# Editing a minibinder against a bacterial malic enzyme N-terminal domain-containing protein

Target sequence: MSKVNEEALKLHKDYQGKLGVYSKVPLRNSRDLALAYSPGVAEPCTAIFDDENMIYDYTIKGNLVAVVTNGTAVLGLGNIGPRAALPVMEGKALLFKSFAGIDAFPLCLDTSLVLHKL

Starting binder, 74 residues: MEELVRRLQDRALREVRTPDGQRFVIYLEDEGKFIILEYRRRGGLRVGDAELIDADDAEEAEEEVDRYIRRVER

Co-folded model of the target and the binder:
């Protein structure tokens, strides 16, 4: 196994994958909870109900993309299935974030039936 | 126009429209690589893909981009 390959395995193990989820707003106390959730969250909900375009201002949907695969054609590895494809799909999400500032998340699907609809 | 699409267009060296979506070619001058970002809408879902094209210099990179574009336009 090459040194690069060993380092790549260590990197993926040390970080437990390359993507994470974090909160952009605080949730430390009752006031934070009232603003981020009940009852304050009703305000952006109402705004979006009145004008659906506001969804792009008030939610992550304004910057969100899905990277979808069933693992059948993966980066020179061929058909390795959706579970084995996940590190590659995480890598594609990194490209979106790093080079376009876009939030992307992998959807690795364990059925070909869903992909027919996409 | 979606703000997401606007940002892709602002970064792209080339934009290729196909029946199935839009592709944006972004050259990473500092790294000597091209990234192709694909964006499509499938119903209410925004779907993306990304591919890294490796090249030794800018001239080779432009040739690889031209080959890629010819393949996807067929």
């Amino acid at each position: 196994m090459s040194k690069v390959n060993e380092e790549a395995l260590k990197l993926h193990k040390d970080y437990q994958g390359k993507l994470g989820v974090y909160s952009k707003v605080p949730l430390r106390n009752s006031r934070d909870l009232a603003l981020a959730y009940s009852p304050g969250v009703a305000e952006p909900c109402t705004a979006i109900f009145d004008d659906e375009n506001m969804i792009y201002d008030y939610t992550i949907k304004g910057n969100l993309v899905a990277v979808v695969t069933n693992g059948t054609a993966v980066l020179g590895l061929g058909n390795i299935g959706p579970r084995a494809a996940l590190p590659v799909m995480e890598g594609k999400a990194l490209l979106f974030k790093s080079f376009a500032g876009i939030d992307a998340f992998p959807l690795c699907l364990d059925t070909s039936l869903v992909l027919h609809k996409l | 126009m979606e703000e997401l699409v606007r940002r892709l267009q602002d970064r792209a060296l080339r934009e290729v429209r196909t029946p199935d979506g839009q592709r944006f070619v972004i050259y990473l001058e500092d790294e000597g690589k091209f990234i192709i970002l694909e964006y499509r809408r499938r119903g209410g879902l925004r779907v993306g893909d990304a591919e890294l094209i490796d090249a030794d210099d800018a001239e080779e990179a432009e040739e690889e981009v031209d080959r890629y574009i010819r393949r996807v336009e067929r």

The site on this malic enzyme domain protein comprised a loop around Lys61 to Asn63, a strand from Leu64 to Val67, and a helix bearing Lys92, Leu95, Phe96 and Phe99. The binder's fourth strand paired with the target strand, its sheet covered the helix, and its first helix lay against target Asn63 and Ile102.

All structures and changes in binding were computed, not measured. Each step was compared with the reference, the best design up to that point.

## E2D/R7G/R11E

Binder Glu2 had no stable contact, Arg7 hydrogen-bonded to target Asn63, and Arg11 to the backbone of target Phe99. With these edits, predicted binding was essentially unchanged, and the starting design remained the reference. Both bonds disappeared, while binder Tyr27 and Glu29 reached target Phe99 and binder Glu51 paired with target Lys92, possibly compensating.

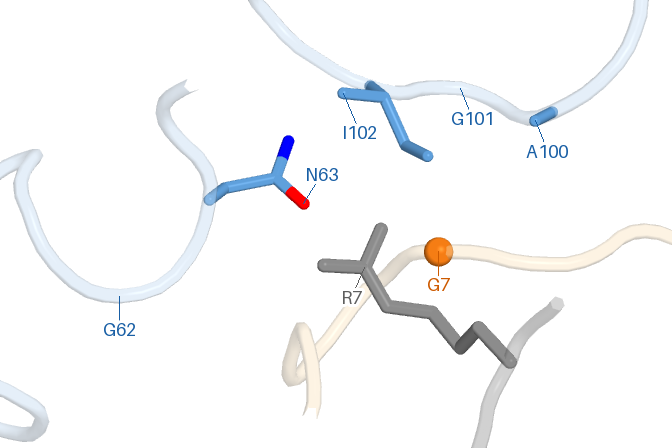
R7G near target Asn63, Ala100 and Gly101, with the old side chain gray, the new one orange and target residues blue. Here and below, any dashes link polar atoms that lie close in one sampled model; the text follows the consensus of the predictions, so the two can differ.

## I26V/R42V

Binder Ile26 grazed target Phe99, while Arg42 lay against target Leu118 and bonded to its backbone. The predicted result was no real change, so the reference stayed. Neither valine kept a stable contact, suggesting that these interactions contributed little.

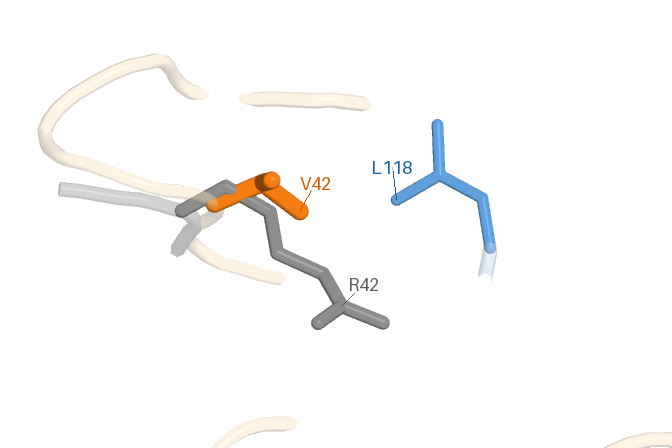
R42V beside target Leu118.

## I35E/L37F/A50M

Binder Ile35 contacted target Leu95 and Phe99, Leu37 met target Phe96, and Ala50 nestled among target Lys92, Leu95 and Phe96. The variant was predicted to bind more loosely and was dropped. No reliable pose emerged. A charge against this nonpolar patch, or extra bulk within it, could have been responsible.

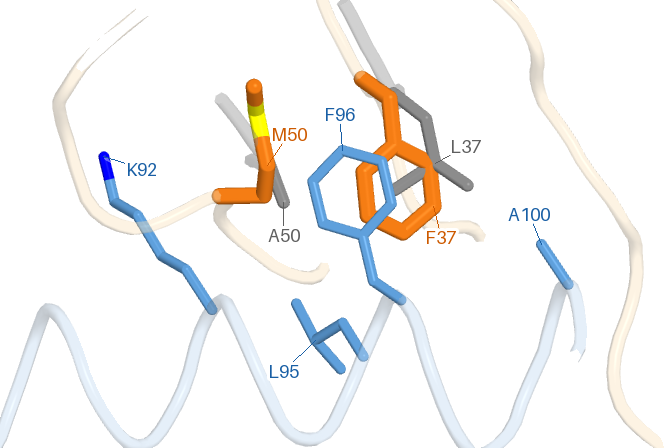
A50M and L37F, overlaid on the earlier design's pose, with target Lys92, Leu95 and Phe96.

## E3R/I35A/G44D

Binder Glu3 had no lasting contact, Ile35 covered target Leu95 and Phe99, and the Gly44 backbone bonded to target Lys61. Once these edits were introduced, the modelled interaction strengthened, and the variant became the reference. Binder Asp44 kept the backbone bond and added a salt bridge to target Lys61, Ala35 still touched target Phe99, and Arg3 brushed target Tyr56. Binder Glu51 also paired with target Lys92. The added charge pairing may have helped, although no edit was tested alone.

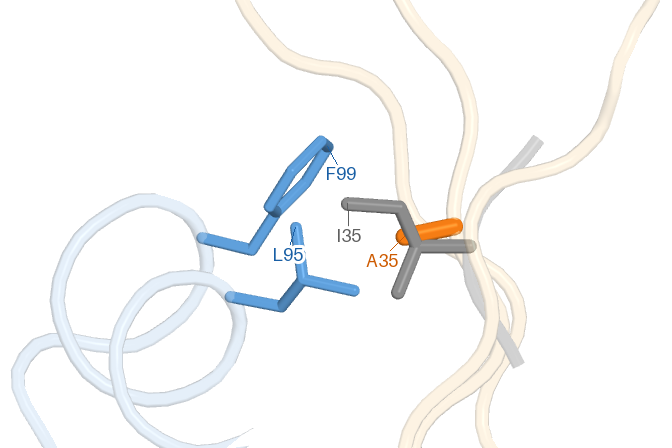
I35A beside target Leu95 and Phe99.

## R46F/G48D/A50V

Binder Arg46 and Gly48 paired backbone to backbone with target Ala66. Arg46 also reached target Tyr56 and Lys61, and Ala50 bonded through its backbone to target Lys92. The edits greatly weakened predicted binding and were discarded. The model found no dependable pose. Glycine fits where a side chain cannot, so Asp48 may have obstructed the strand pairing.

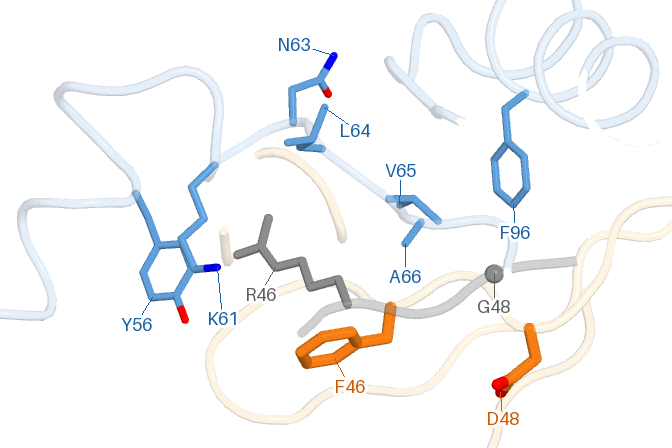
R46F and G48D, overlaid on the earlier design's pose, with target Tyr56, Val65, Ala66 and Phe96.

## A50W/E51Y

Binder Ala50 sat against the target helix, and Glu51 formed a salt bridge with target Lys92. Predicted binding fell sharply, leaving the reference in place. The variant could not be placed with confidence. Tryptophan was probably too large for the alanine's space, and tyrosine could not preserve the charge pair.

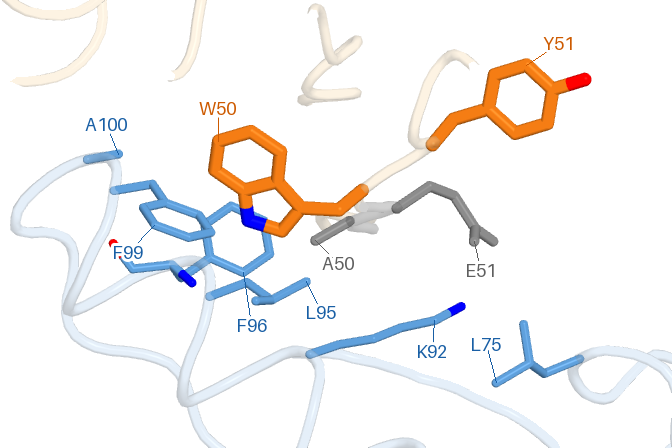
A50W and E51Y near target Lys92, Leu95, Phe96 and Phe99.

## R7K/Y27L

Binder Arg7 bonded to target Asn63 and the Gly101 backbone, while Tyr27 had no stable contact. The computed result was a large gain, and this became the reference. Lys7 kept both bonds, and Leu27 stayed off the target. Elsewhere, binder Glu2 settled against target Tyr56 and Gly62, and Arg3 bonded to the target Tyr56 backbone, while Arg46 and Glu51 lost contacts. The first helix may have seated better, but the edited residues' own contacts did not explain the gain.

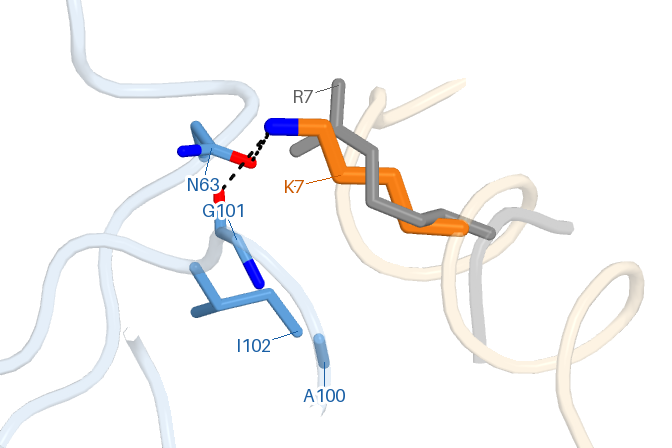
R7K with target Asn63, Gly101 and Ile102.

## R3Y/A35W/G48Y

Binder Arg3 bonded to the backbones of target Tyr56, Thr59 and Gly62, Ala35 touched target Phe99, and Gly48 paired with target Ala66. The variant was predicted to bind far more loosely and was set aside. It had no reliable pose. Any of the three aromatic rings might have crowded the interface, particularly the one replacing glycine.

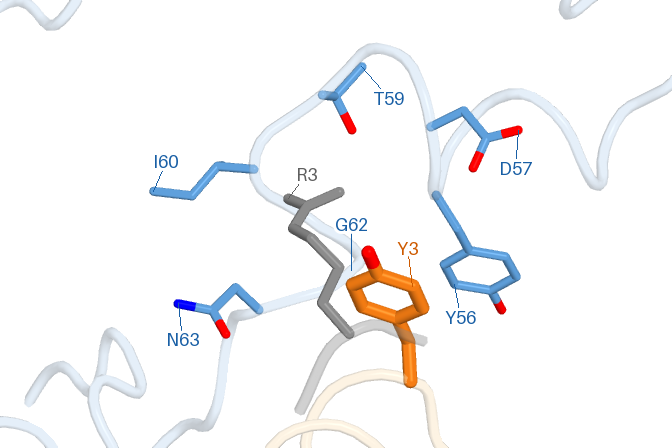
R3Y, overlaid on the earlier design's pose, with target Tyr56, Thr59 and Gly62.

## L28I/F34Y/R46T

Binder Leu28 rested on target Phe99, which Phe34 only skimmed. Arg46 contacted target Val65 and paired with Ala66. The modelled interaction strengthened, and all three edits entered the reference. Ile28 and Tyr34 made the same contacts as their predecessors, and Thr46 kept only the backbone pairing. With no contact added, one possible explanation was that β-branched isoleucine and threonine favor strand conformations.

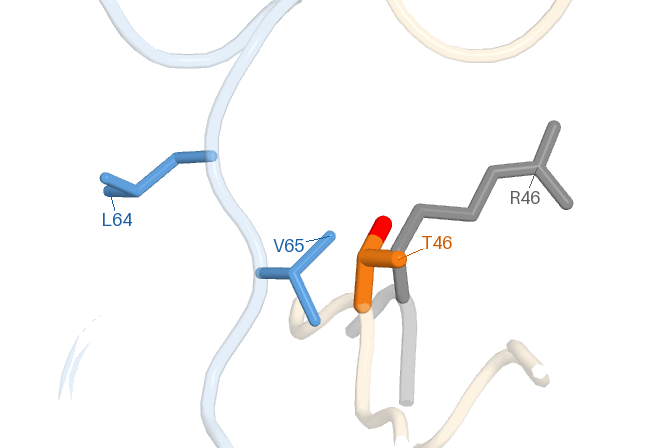
R46T beside target Leu64 and Val65.

## L4T/G48W/D49Y

Binder Leu4 lay against target Asn63 and Ile102, Gly48 paired with target Ala66, and Asp49 formed a salt bridge with target Lys92. These edits severely weakened predicted binding and were not kept. No credible pose was found, as with the earlier replacements of Gly48, although shrinking the leucine or removing the charge could also have contributed.

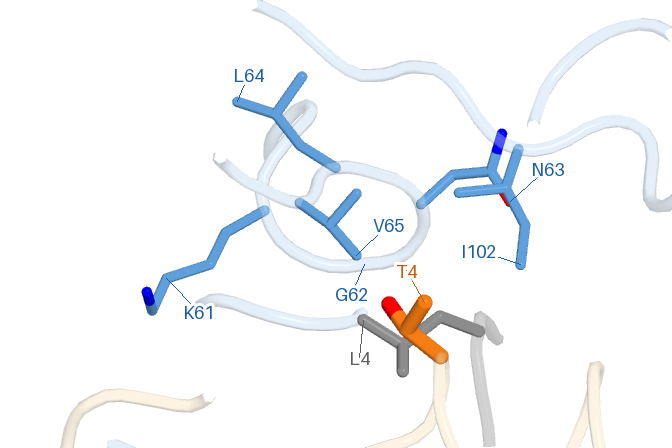
L4T with target Asn63, Val65 and Ile102.

## R11M/R42Y/D49Y

Binder Arg11 bonded to the target Phe99 backbone, Arg42 to the backbones of target His116 and Leu118, and Asp49 paired with target Lys92. Predicted binding weakened, and the reference stood. Met11 touched target Ala100, Tyr42 lay on target Leu118, and Tyr49 only grazed target Lys92 and Phe96. Both arginines had earlier been replaced without evident cost, making the lost salt bridge the likelier cause.

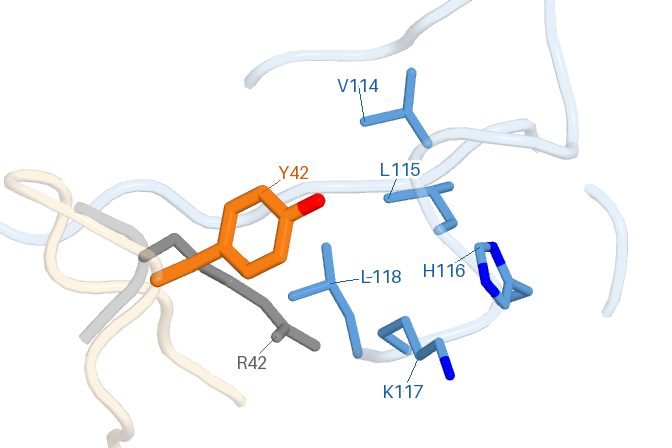
R42Y near target His116, Lys117 and Leu118.

## R42Q/D49I/A50L

Binder Arg42 held the end of the target chain, while Asp49 and Ala50 both engaged target Lys92. The prediction was a large loss, and the edits were dropped. Gln42 scarcely reached target Leu118, and Ile49 met target Asn70 instead of Lys92. Leu50 kept its backbone bond and still touched target Leu95 and Phe96, but binder Glu2 and Arg3 lost loop contacts. The missing charge and added bulk may have shifted the binder, despite a new bridge from its Glu51 to target Lys92.

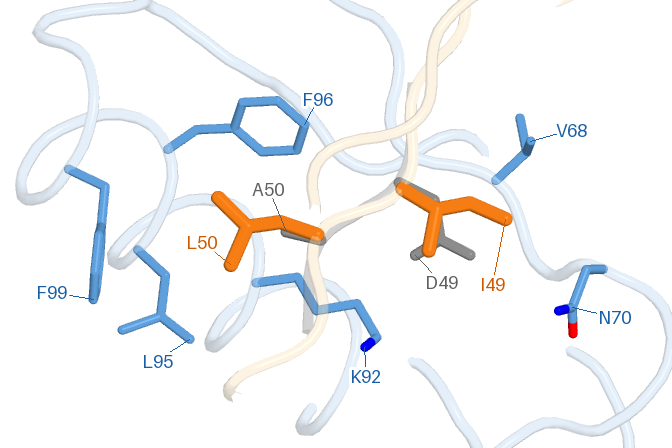
A50L and D49I with target Asn70, Lys92, Leu95 and Phe96.

## I28D/Y34S

Binder Ile28 rested on target Phe99, with Tyr34 at its fringe. The variant was predicted to bind much more loosely and was rejected. Both new residues remained near Phe99, but binder Asp30 lost contact with it. A carboxylate probably suited that ring poorly, and losing two large side chains may have destabilized the binder's sheet.

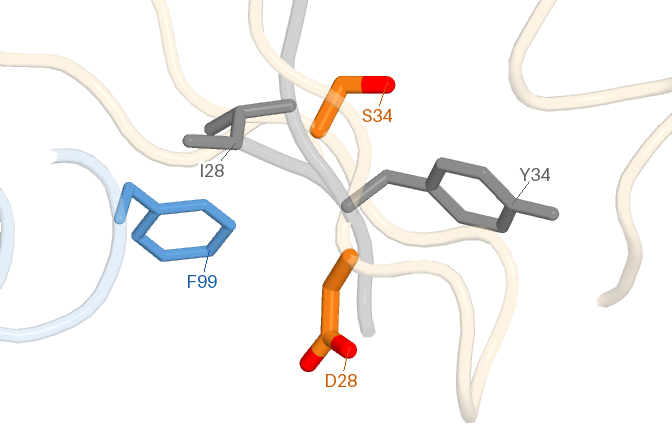
I28D and Y34S beside target Phe99, with the old binder overlaid on the new pose.

## L4V/D30H/L37Q

Binder Leu4 contacted target Asn63 and Ile102 and bonded backbone to backbone with Gly62. Asp30 touched target Phe99, and Leu37 covered target Leu95 and Phe96. The modelled interaction weakened greatly, so the reference held. Val4 lost the Gly62 bond, His30 stayed on Phe99, and Gln37 kept only Phe96. Valine may have seated the helix differently, while polar glutamine likely matched the nonpolar patch poorly.

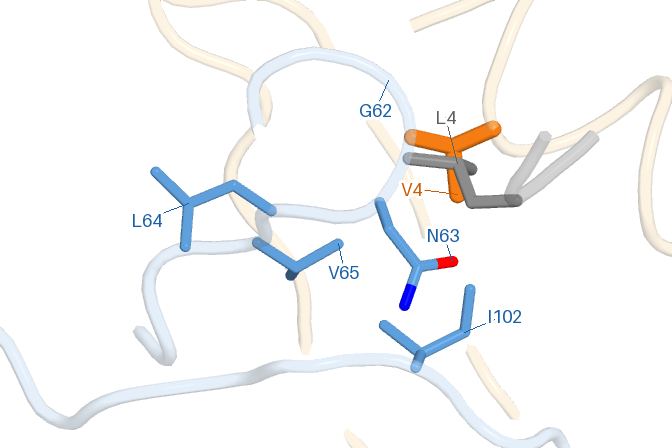
L4V with target Gly62, Asn63, Val65 and Ile102.

## L4D/E38Y/E51F

Binder Leu4 sat against target Asn63 and Ile102, while Glu38 and Glu51 only brushed target Phe96 and Leu95, respectively. The edits greatly weakened predicted binding and were discarded. Asp4 left the leucine's site, and neither new ring made substantial contact. Charge at a hydrophobic anchor probably displaced the helix.

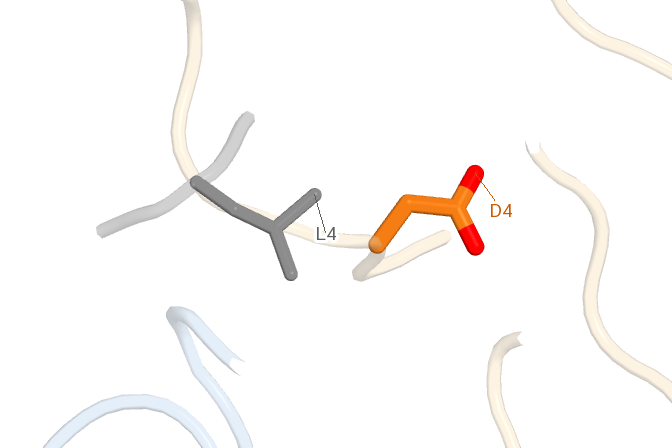
L4D, with the old binder overlaid on the new pose and no target residue close enough to draw.

## R3L/R40Q

Binder Arg3 bonded to the backbones of target Tyr56, Thr59 and Gly62, and Arg40 skimmed target His116. Predicted binding was about the same, and the reference was retained. Leu3 kept the Gly62 bond and lay against target Asn63, while Gln40 had no stable contact. The side-chain bonds of Arg3 thus appeared replaceable.

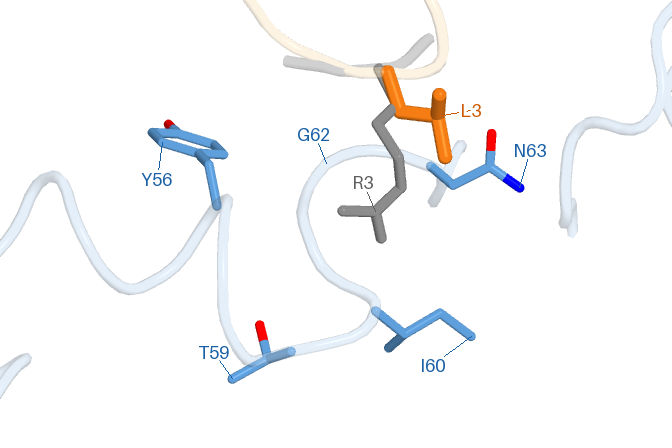
R3L with target Tyr56, Thr59, Gly62 and Asn63.

## R3I/R11M/D49Q

Binder Arg3 gripped the target loop, Arg11 bonded to the target Phe99 backbone, and Asp49 paired with target Lys92. The prediction was a loss, and the edits were not adopted. Ile3 only brushed the loop, Met11 touched target Ala100, and Gln49 offered Lys92 a neutral hydrogen bond. That may have been a poor substitute for the salt bridge, though the other edits could have shared the cost.

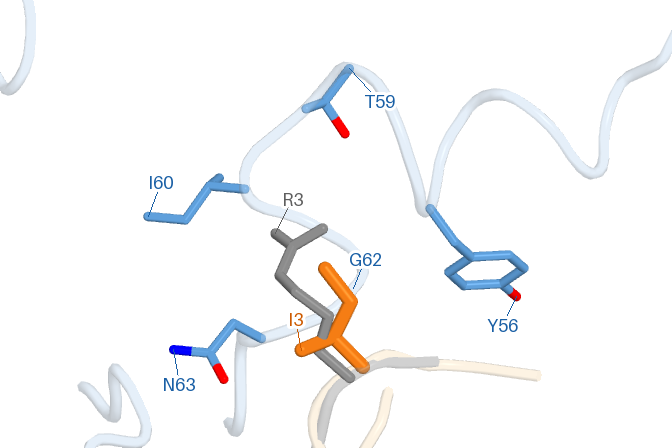
R3I with target Tyr56, Gly62 and Asn63.

## The resulting design

The best design carried E3R/R7K/Y27L/L28I/F34Y/I35A/G44D/R46T. It had a confidently modelled interface and was predicted to bind far better than the start.

Final sequence: MERLVRKLQDRALREVRTPDGQRFVILIEDEGKYAILEYRRRGDLTVGDAELIDADDAEEAEEEVDRYIRRVER

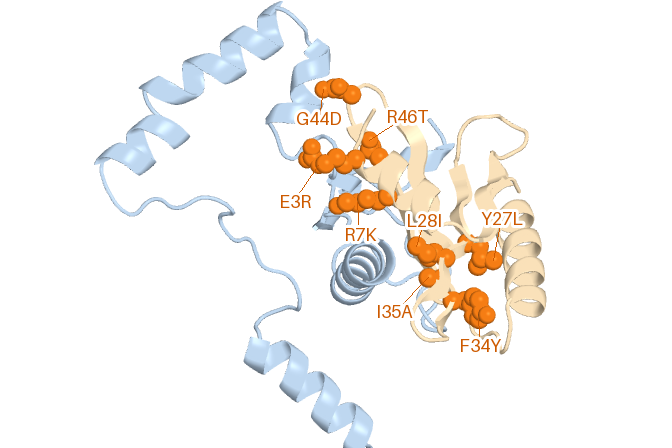
The final complex, with the target pale blue, the binder pale orange and side chains that differ from the start as orange spheres.

## What this target wants

The predictions favored a binder strand paired closely with target Ala66, with Thr46, glycine at 48 and alanine at 50. Every variant that enlarged binder position 48 or 50 lost ground. They also favored acidic residues facing the target's lysines, with Asp49 at Lys92 and Asp44 at Lys61.

Target Leu95, Phe96 and Phe99 were best covered by modest nonpolar side chains, namely binder Ile28, Ala35 and Leu37. Variants with charge or large rings at those positions fared poorly. On the binder's first helix, the predictions favored Leu4 against target Ile102 and Lys7 at target Asn63, while position 3 accepted arginine or leucine and the more distant Arg42 appeared dispensable.

Because edits always came in groups, these preferences remained inferences. The main things to avoid were bulk along the paired strand, polar replacements for the hydrophobic anchors, and loss of the charge at binder position 49.